Minibinder designs against a Chlorobiaceae efflux adaptor subunit

Target, an efflux RND transporter periplasmic adaptor subunit from Chlorobiaceae: MKHSLFLVSVGFFLLFSGCRGNKTETPEAGREPVTVQVESIMTVGSAVERDGRSVLLVPSSALFMRGQLEGVQIVDSESVLSIRWIRSGNVFGESVEVLSGLEAGERIVVPYDATAREGNTVTDKQ

Starting minibinder, 63 residues: DVEVVRRLIKYFIEYLKENGGSKEDIELLEALLEELEENRDTFTRRQLENYIELFESIVREYQ

Predicted complex (target, then binder):
Amino acid sequence: MKHSLFLVSVGFFLLFSGCRGNKTETPEAGREPVTVQVESIMTVGSAVERDGRSVLLVPSSALFMRGQLEGVQIVDSESVLSIRWIRSGNVFGESVEVLSGLEAGERIVVPYDATAREGNTVTDKQ
Amino acid sequence: DVEVVRRLIKYFIEYLKENGGSKEDIELLEALLEELEENRDTFTRRQLENYIELFESIVREYQ
Repeated sequence: MKHSLFLVSVGFFLLFSGCRGNKTETPEAGREPVTVQVESIMTVGSAVERDGRSVLLVPSSALFMRGQLEGVQIVDSESVLSIRWIRSGNVFGESVEVLSGLEAGERIVVPYDATAREGNTVTDKQ
Repeated sequence: DVEVVRRLIKYFIEYLKENGGSKEDIELLEALLEELEENRDTFTRRQLENYIELFESIVREYQ
């Protein structure tokens, strides 16, 4: 029973995660009217193959810690910043494998910018 | 539903403690639970989906 219950719940929630093209349903609450200029905004690339595994890589400098949680700063289609918690894996040079929490095509702030907070609108130094 | 996710995480933490789950996984799940409790009235749908995804990734390690 225990394993069957977890499998059913996990499968149900995975269906809510949607399909390709990632949902852009962004929060309306907590919008702060502050615009912050960050060093750069990077689009997460497609997974690359390492040792027969497909791995998603991000620059290590994009990661930050809050207690036991490790995260990145996501920039949505409206240029609004939010925090995304991830699980990281192996380090590959200056990049780190992301095991969960992030998908290819999403945009992240690089490097992590402590002056930018959730709800801020962000631009890069282009 | 936030309350359902909270109960599932609490149950799985107890399961890991009783069945030799890794200390690192237990600590991560406890941190997720604290975030859910601190932000229970302010969660966006996206944030809840993020927490569910992390929870699922840990559960898979024990299947």

The site comprises target strand residues R66, L69, R84, W85, R87 and S100, with Q68, I86, G101 and E118 in loops. The binder meets it with helices 2 and 3, laying nonpolar side chains against target L69, W85 and I86. Binder D25 and E61 form salt bridges with target R87, and binder E35 pairs with target R66.

All structures and binding effects here are computed predictions, not experimental measurements. Each design is built on and compared with the baseline, the best sequence so far.

Design 1. Think of A31G as a predicted upgrade to binding. In helix 2, alanine rests against target Q68 and L69, which glycine only grazes. The binder shifts, bringing its L28 onto target L69 and its L54 onto target S100. Removing the methyl group may let the helices settle more favorably. A31G enters the baseline.

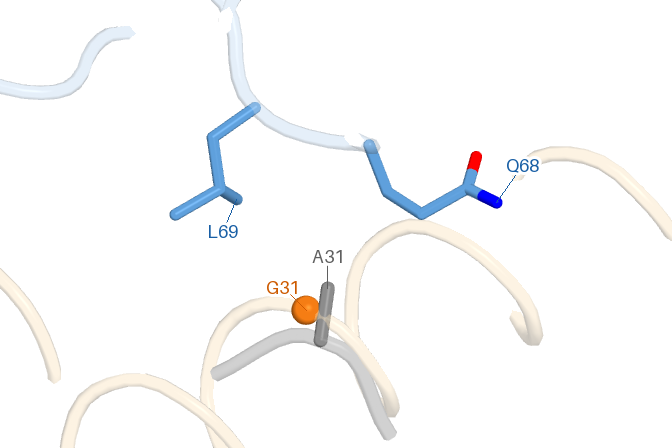
A31G beside target Q68 and L69, with the old side chain in gray, the new residue in orange and target residues in blue. Dashes in these pictures mark polar contacts in a single prediction; a bond that most other predictions lack is treated as absent in the text.

Design 2. What happens to predicted binding with L28F is that it stays put. This helix 2 leucine touches target L69 and R87, while phenylalanine, in a shifted pose, keeps only R87. The larger ring appears to offer no net advantage, and the baseline keeps leucine.

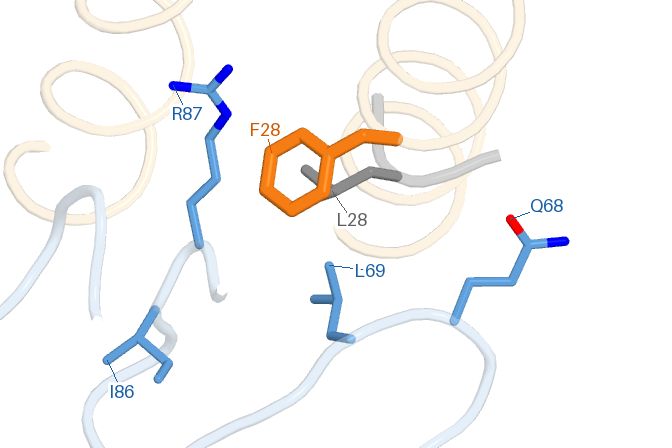
L28F with target Q68, L69, I86 and R87.

Design 3. The expected effect of Q47D is that binding gets stronger. The helix 3 glutamine only brushes target E118, and aspartate puts a negative charge near that same acidic residue. Like charges normally repel, so the contacts do not explain the gain, which comes with a change of pose. Q47D joins the baseline.

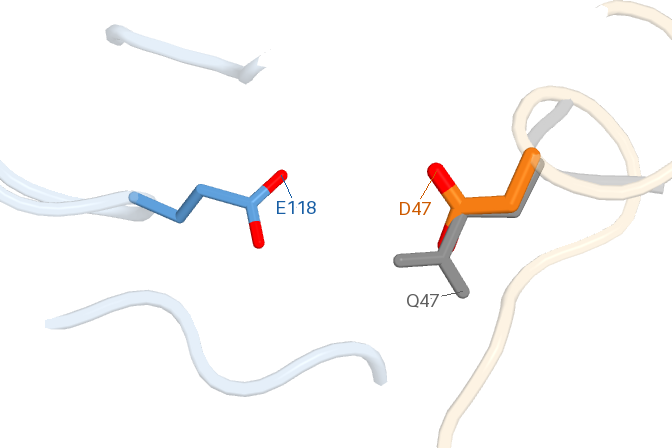
Q47D near target E118, with the old binder laid onto the new pose.

Design 4. Think of S57H as a downgrade to modelled binding. The helix 3 serine hydrogen-bonds to target R87, whereas histidine lies against target R87, L99 and S100 without that bond. Binder L28 and I58 both lose their hold on R87, suggesting that the ring pushes its neighbors out of position. The baseline keeps serine.

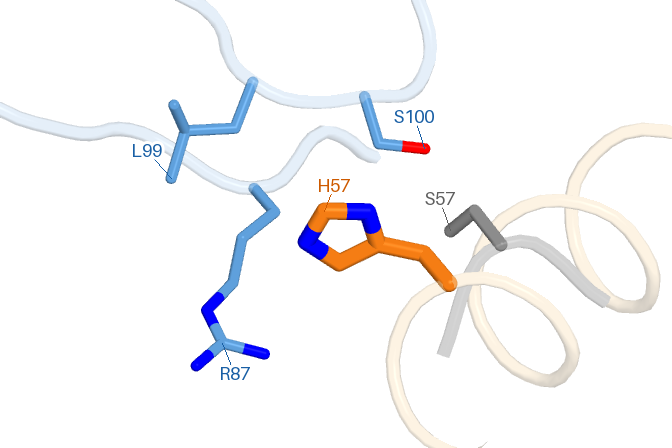
S57H among target R87, L99 and S100.

Design 5. With F43A/I58V, predicted binding goes up. Binder loop position 43 has no lasting target contact before or after. In helix 3, valine sits against target R87 as isoleucine does, while the pose moves and binder L28 leaves target L69. The contacts give no clear reason for the gain, and neither replacement can be credited alone. Both enter the baseline.

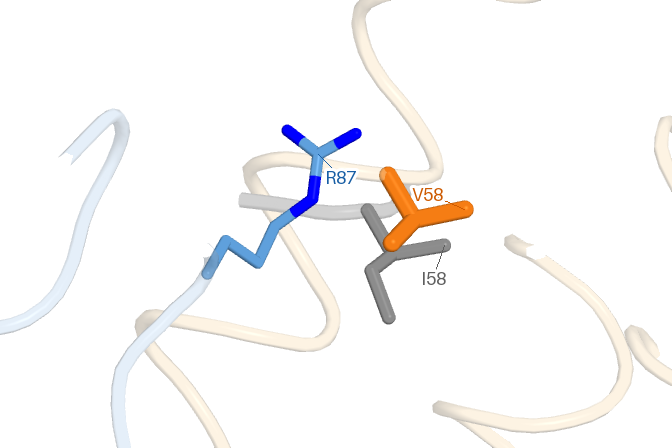
I58V beside target R87.

Design 6. The expected effect of L32F is that binding gets much weaker. Both side chains reach from helix 2 to target L69, but the binder sits differently with phenylalanine. A rigid ring may fit poorly in a space suited to leucine, though the contacts alone do not account for so large a loss. Leucine stays.

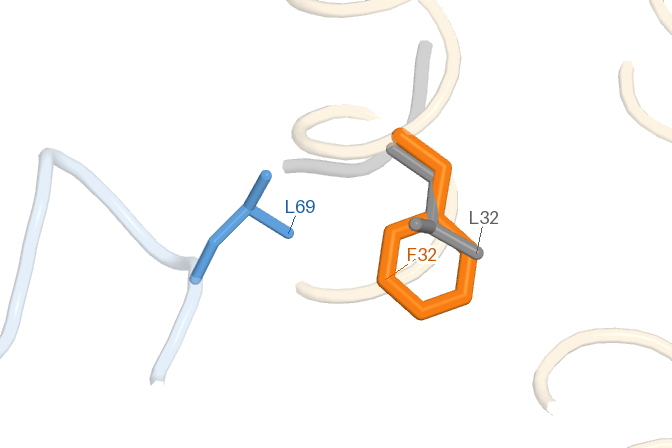
L32F beside target L69.

Design 7. Think of S57H, now on the baseline carrying F43A/I58V, as a predicted downgrade again. Here histidine preserves a hydrogen bond to target R87 and presses against R87 and S100, yet binder V58 comes away from R87. Since the design suffers with or without the hydrogen bond, bulk is the more plausible cause. The replacement is dropped.

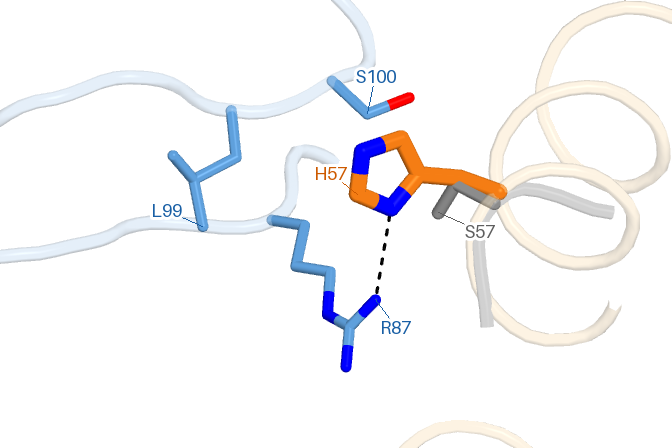
S57H with target R87, L99 and S100.

Design 8. What happens to computed binding with L54V is that it goes down. From helix 3, leucine spans target W85, I86 and S100. Valine retains W85 and I86 but misses S100, and binder L28 loses target R87 as the pose adjusts. This patch seems to need the longer reach of leucine, which remains in the baseline.

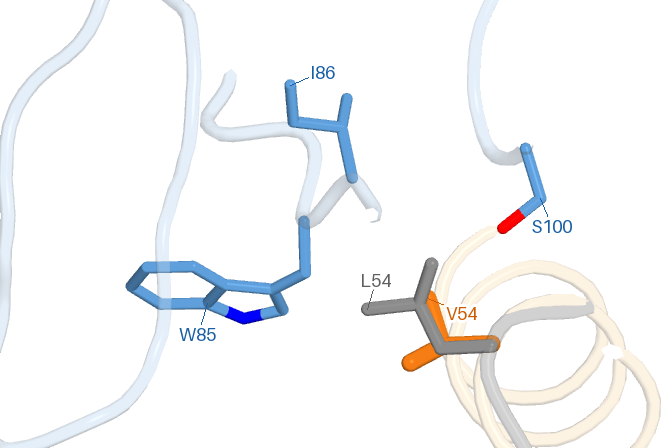
L54V with target W85, I86 and S100, the old binder superimposed on the new pose.

Design 9. The expected effect of R45E is that binding gets neither stronger nor weaker. Neither side chain at this helix 3 position engages the target consistently, which may be why reversing the charge matters little despite a shift in pose. The baseline is unchanged.

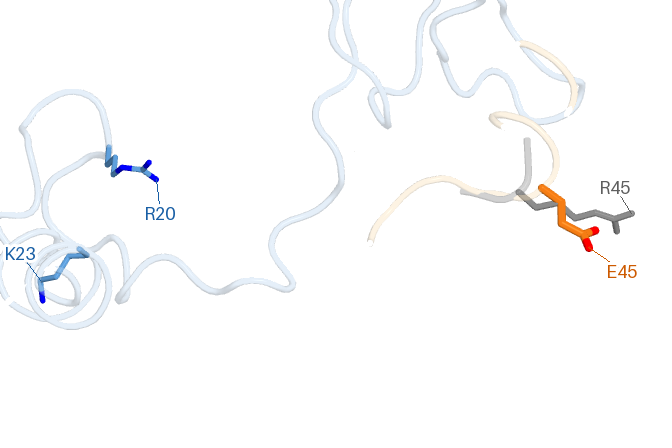
R45E with target R20 and K23.

Design 10. Think of T42S/L54V as a downgrade to predicted binding. Binder loop position 42 makes no stable target contact in either form. Valine again keeps target W85 and I86 while losing S100, and a new contact between binder E27 and target Q68 does not rescue the design. Design 8 points to L54V as the probable cause. Neither replacement is kept.

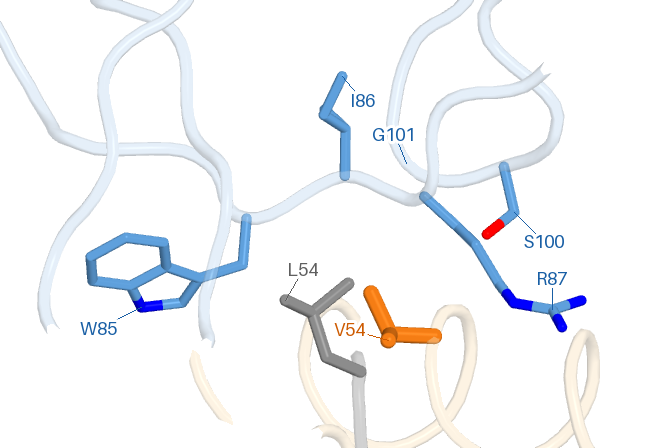
L54V with target W85, I86, R87, S100 and G101.

Design 11. With S57T, modelled binding goes down sharply. Threonine keeps a hydrogen bond to target R87 and also touches target S100, but binder L54 loses S100 and binder V58 loses R87. As with histidine, extra bulk appears to disturb the surrounding packing. Branching so close to the helix backbone may be especially hard to accommodate. Serine stays.

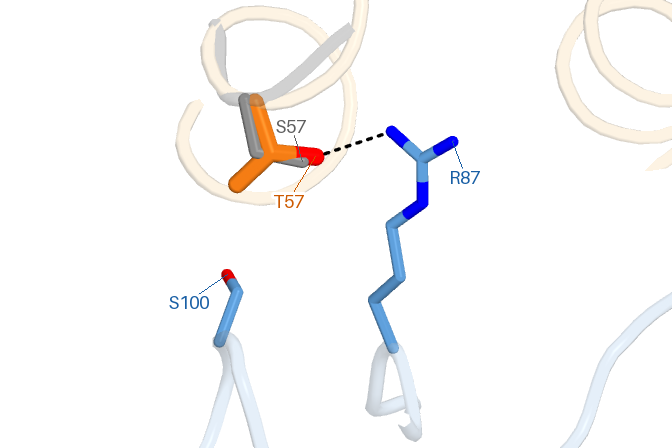
S57T with target R87 and S100, the old binder overlaid on the new pose.

Design 12. The expected effect of D41K is that binding holds about level. This binder loop position has no persistent target partner as aspartate or lysine, so its charge seems to matter little. The baseline keeps aspartate.

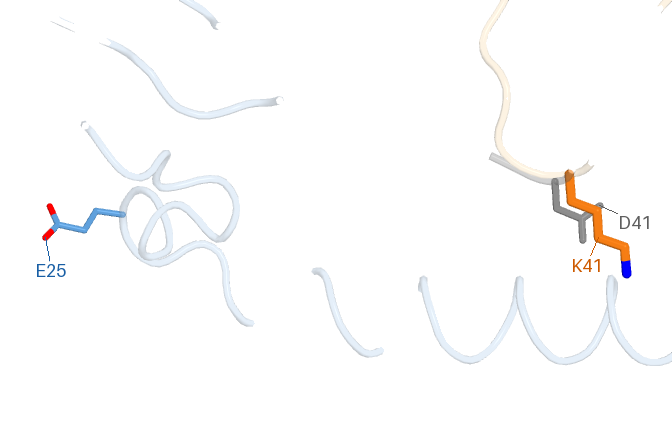
D41K with target E25.

Design 13. Think of E49W as a neutral replacement for predicted binding. The position lies in helix 3, but neither glutamate nor tryptophan settles against the target, even though the pose changes. A large aromatic group presumably adds little without a surface to cover. It is not carried forward.

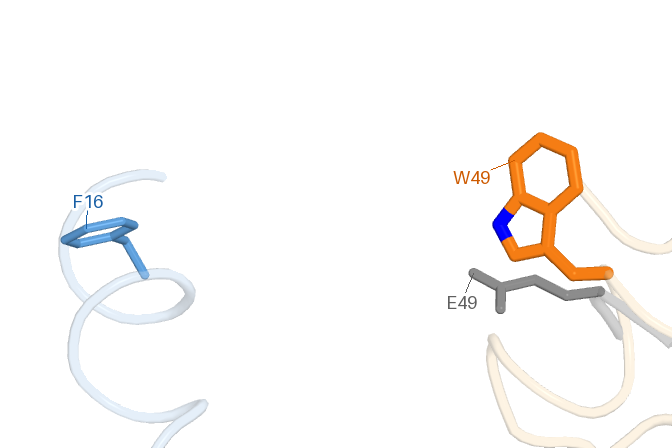
E49W with target F16.

Design 14. What happens to computed binding with R46M is that it stays put. The helix 3 arginine sits near the similarly positive target R84. Methionine removes that pairing and, in the altered pose, finds no regular contact of its own. The apparent repulsion probably costs little, and the baseline keeps arginine.

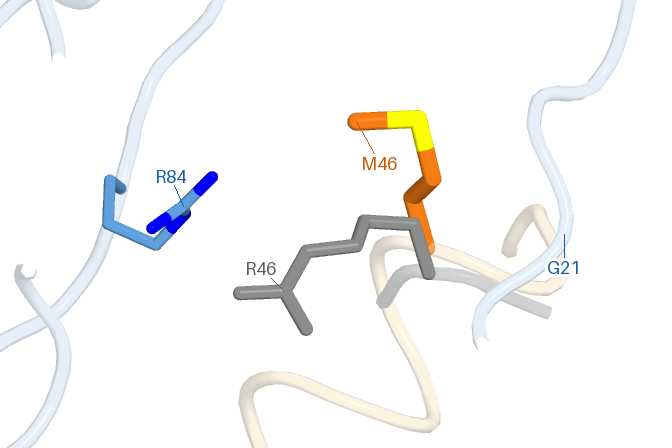
R46M with target G21 and R84.

Design 15. The expected effect of L8I is that binding gets neither stronger nor weaker. The binder moves, but this helix 1 position has no sustained target contact with either isomer, consistent with a conservative replacement outside the interface. The baseline stands.

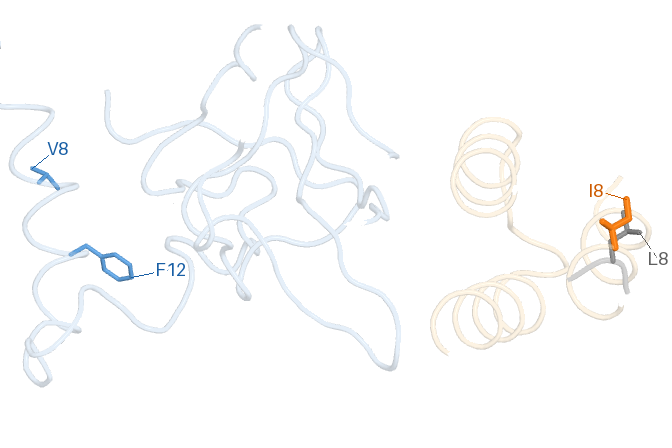
L8I with target V8 and F12.

Design 16. Think of N50L as a large downgrade to predicted binding. The helix 3 asparagine nestles against target R84 and W85 and hydrogen-bonds to the W85 backbone. With leucine, the binder cannot be placed reliably, so there are no new contacts to interpret. A leucine side chain cannot hydrogen-bond, which suggests that the amide anchors the helix to the target strand. Asparagine stays.

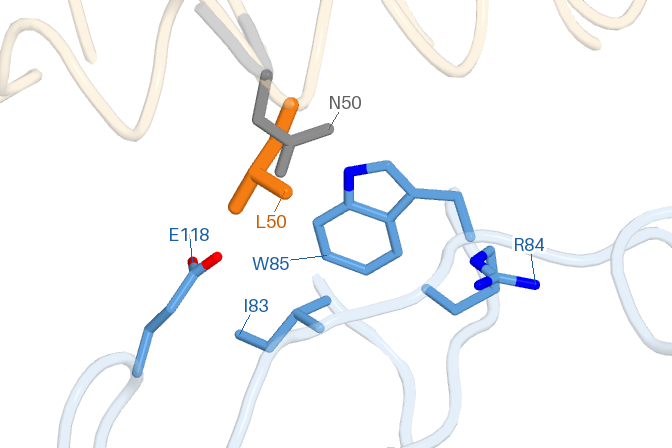
N50L with target I83, R84, W85 and E118.

Design 17. With Y11S, modelled binding stays about the same. Neither tyrosine nor serine maintains a target contact from this helix 1 position, so the ring appears dispensable for the interface. The baseline keeps tyrosine.

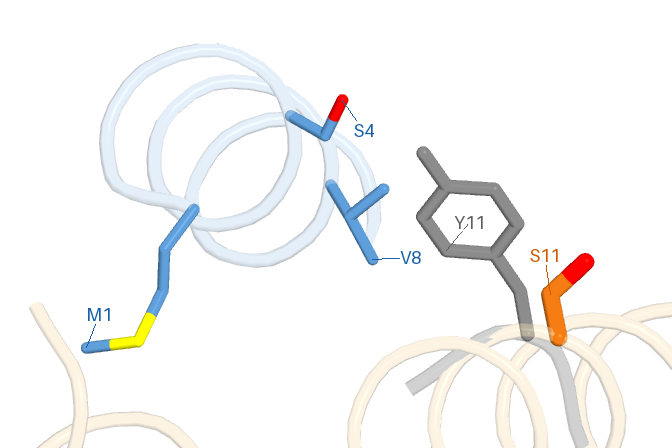
Y11S with target M1, S4 and V8.

The best design overall carries A31G/F43A/Q47D/I58V. It is predicted to bind far better than the starting minibinder, and its interface is modelled with confidence.

Final sequence: DVEVVRRLIKYFIEYLKENGGSKEDIELLEGLLEELEENRDTATRRDLENYIELFESVVREYQ

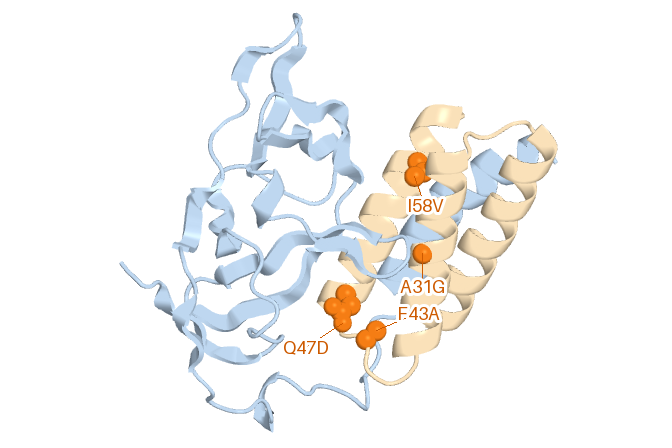
The whole final complex, with the target in pale blue, the binder in pale orange and side chains that differ from the start as orange spheres.

For this target, the predictions favor a closely fitted helix 3. Binder position 50 prefers asparagine, which bonds to the backbone of target W85, while binder Y51 rests against that same residue. Position 54 prefers leucine, long enough to span target W85, I86 and S100. Position 57 prefers serine, which bonds to target R87 and seems to leave room for binder V58 and L28 to lie against it. Around this core, the favored design keeps acidic D25 and E61 paired with target R87, acidic E35 paired with target R66, and aliphatic L32 on target L69, although those acids are never varied.

The predictions also favor glycine at binder position 31, aspartate at 47 for reasons the contacts leave open, and F43A/I58V as a pair. They disfavor histidine or threonine at 57, phenylalanine at 32, the shorter valine at 54 and nonpolar leucine at 50. Removing the like-charge pairing at 46 brings no predicted gain, nor do the single replacements tried outside the interface.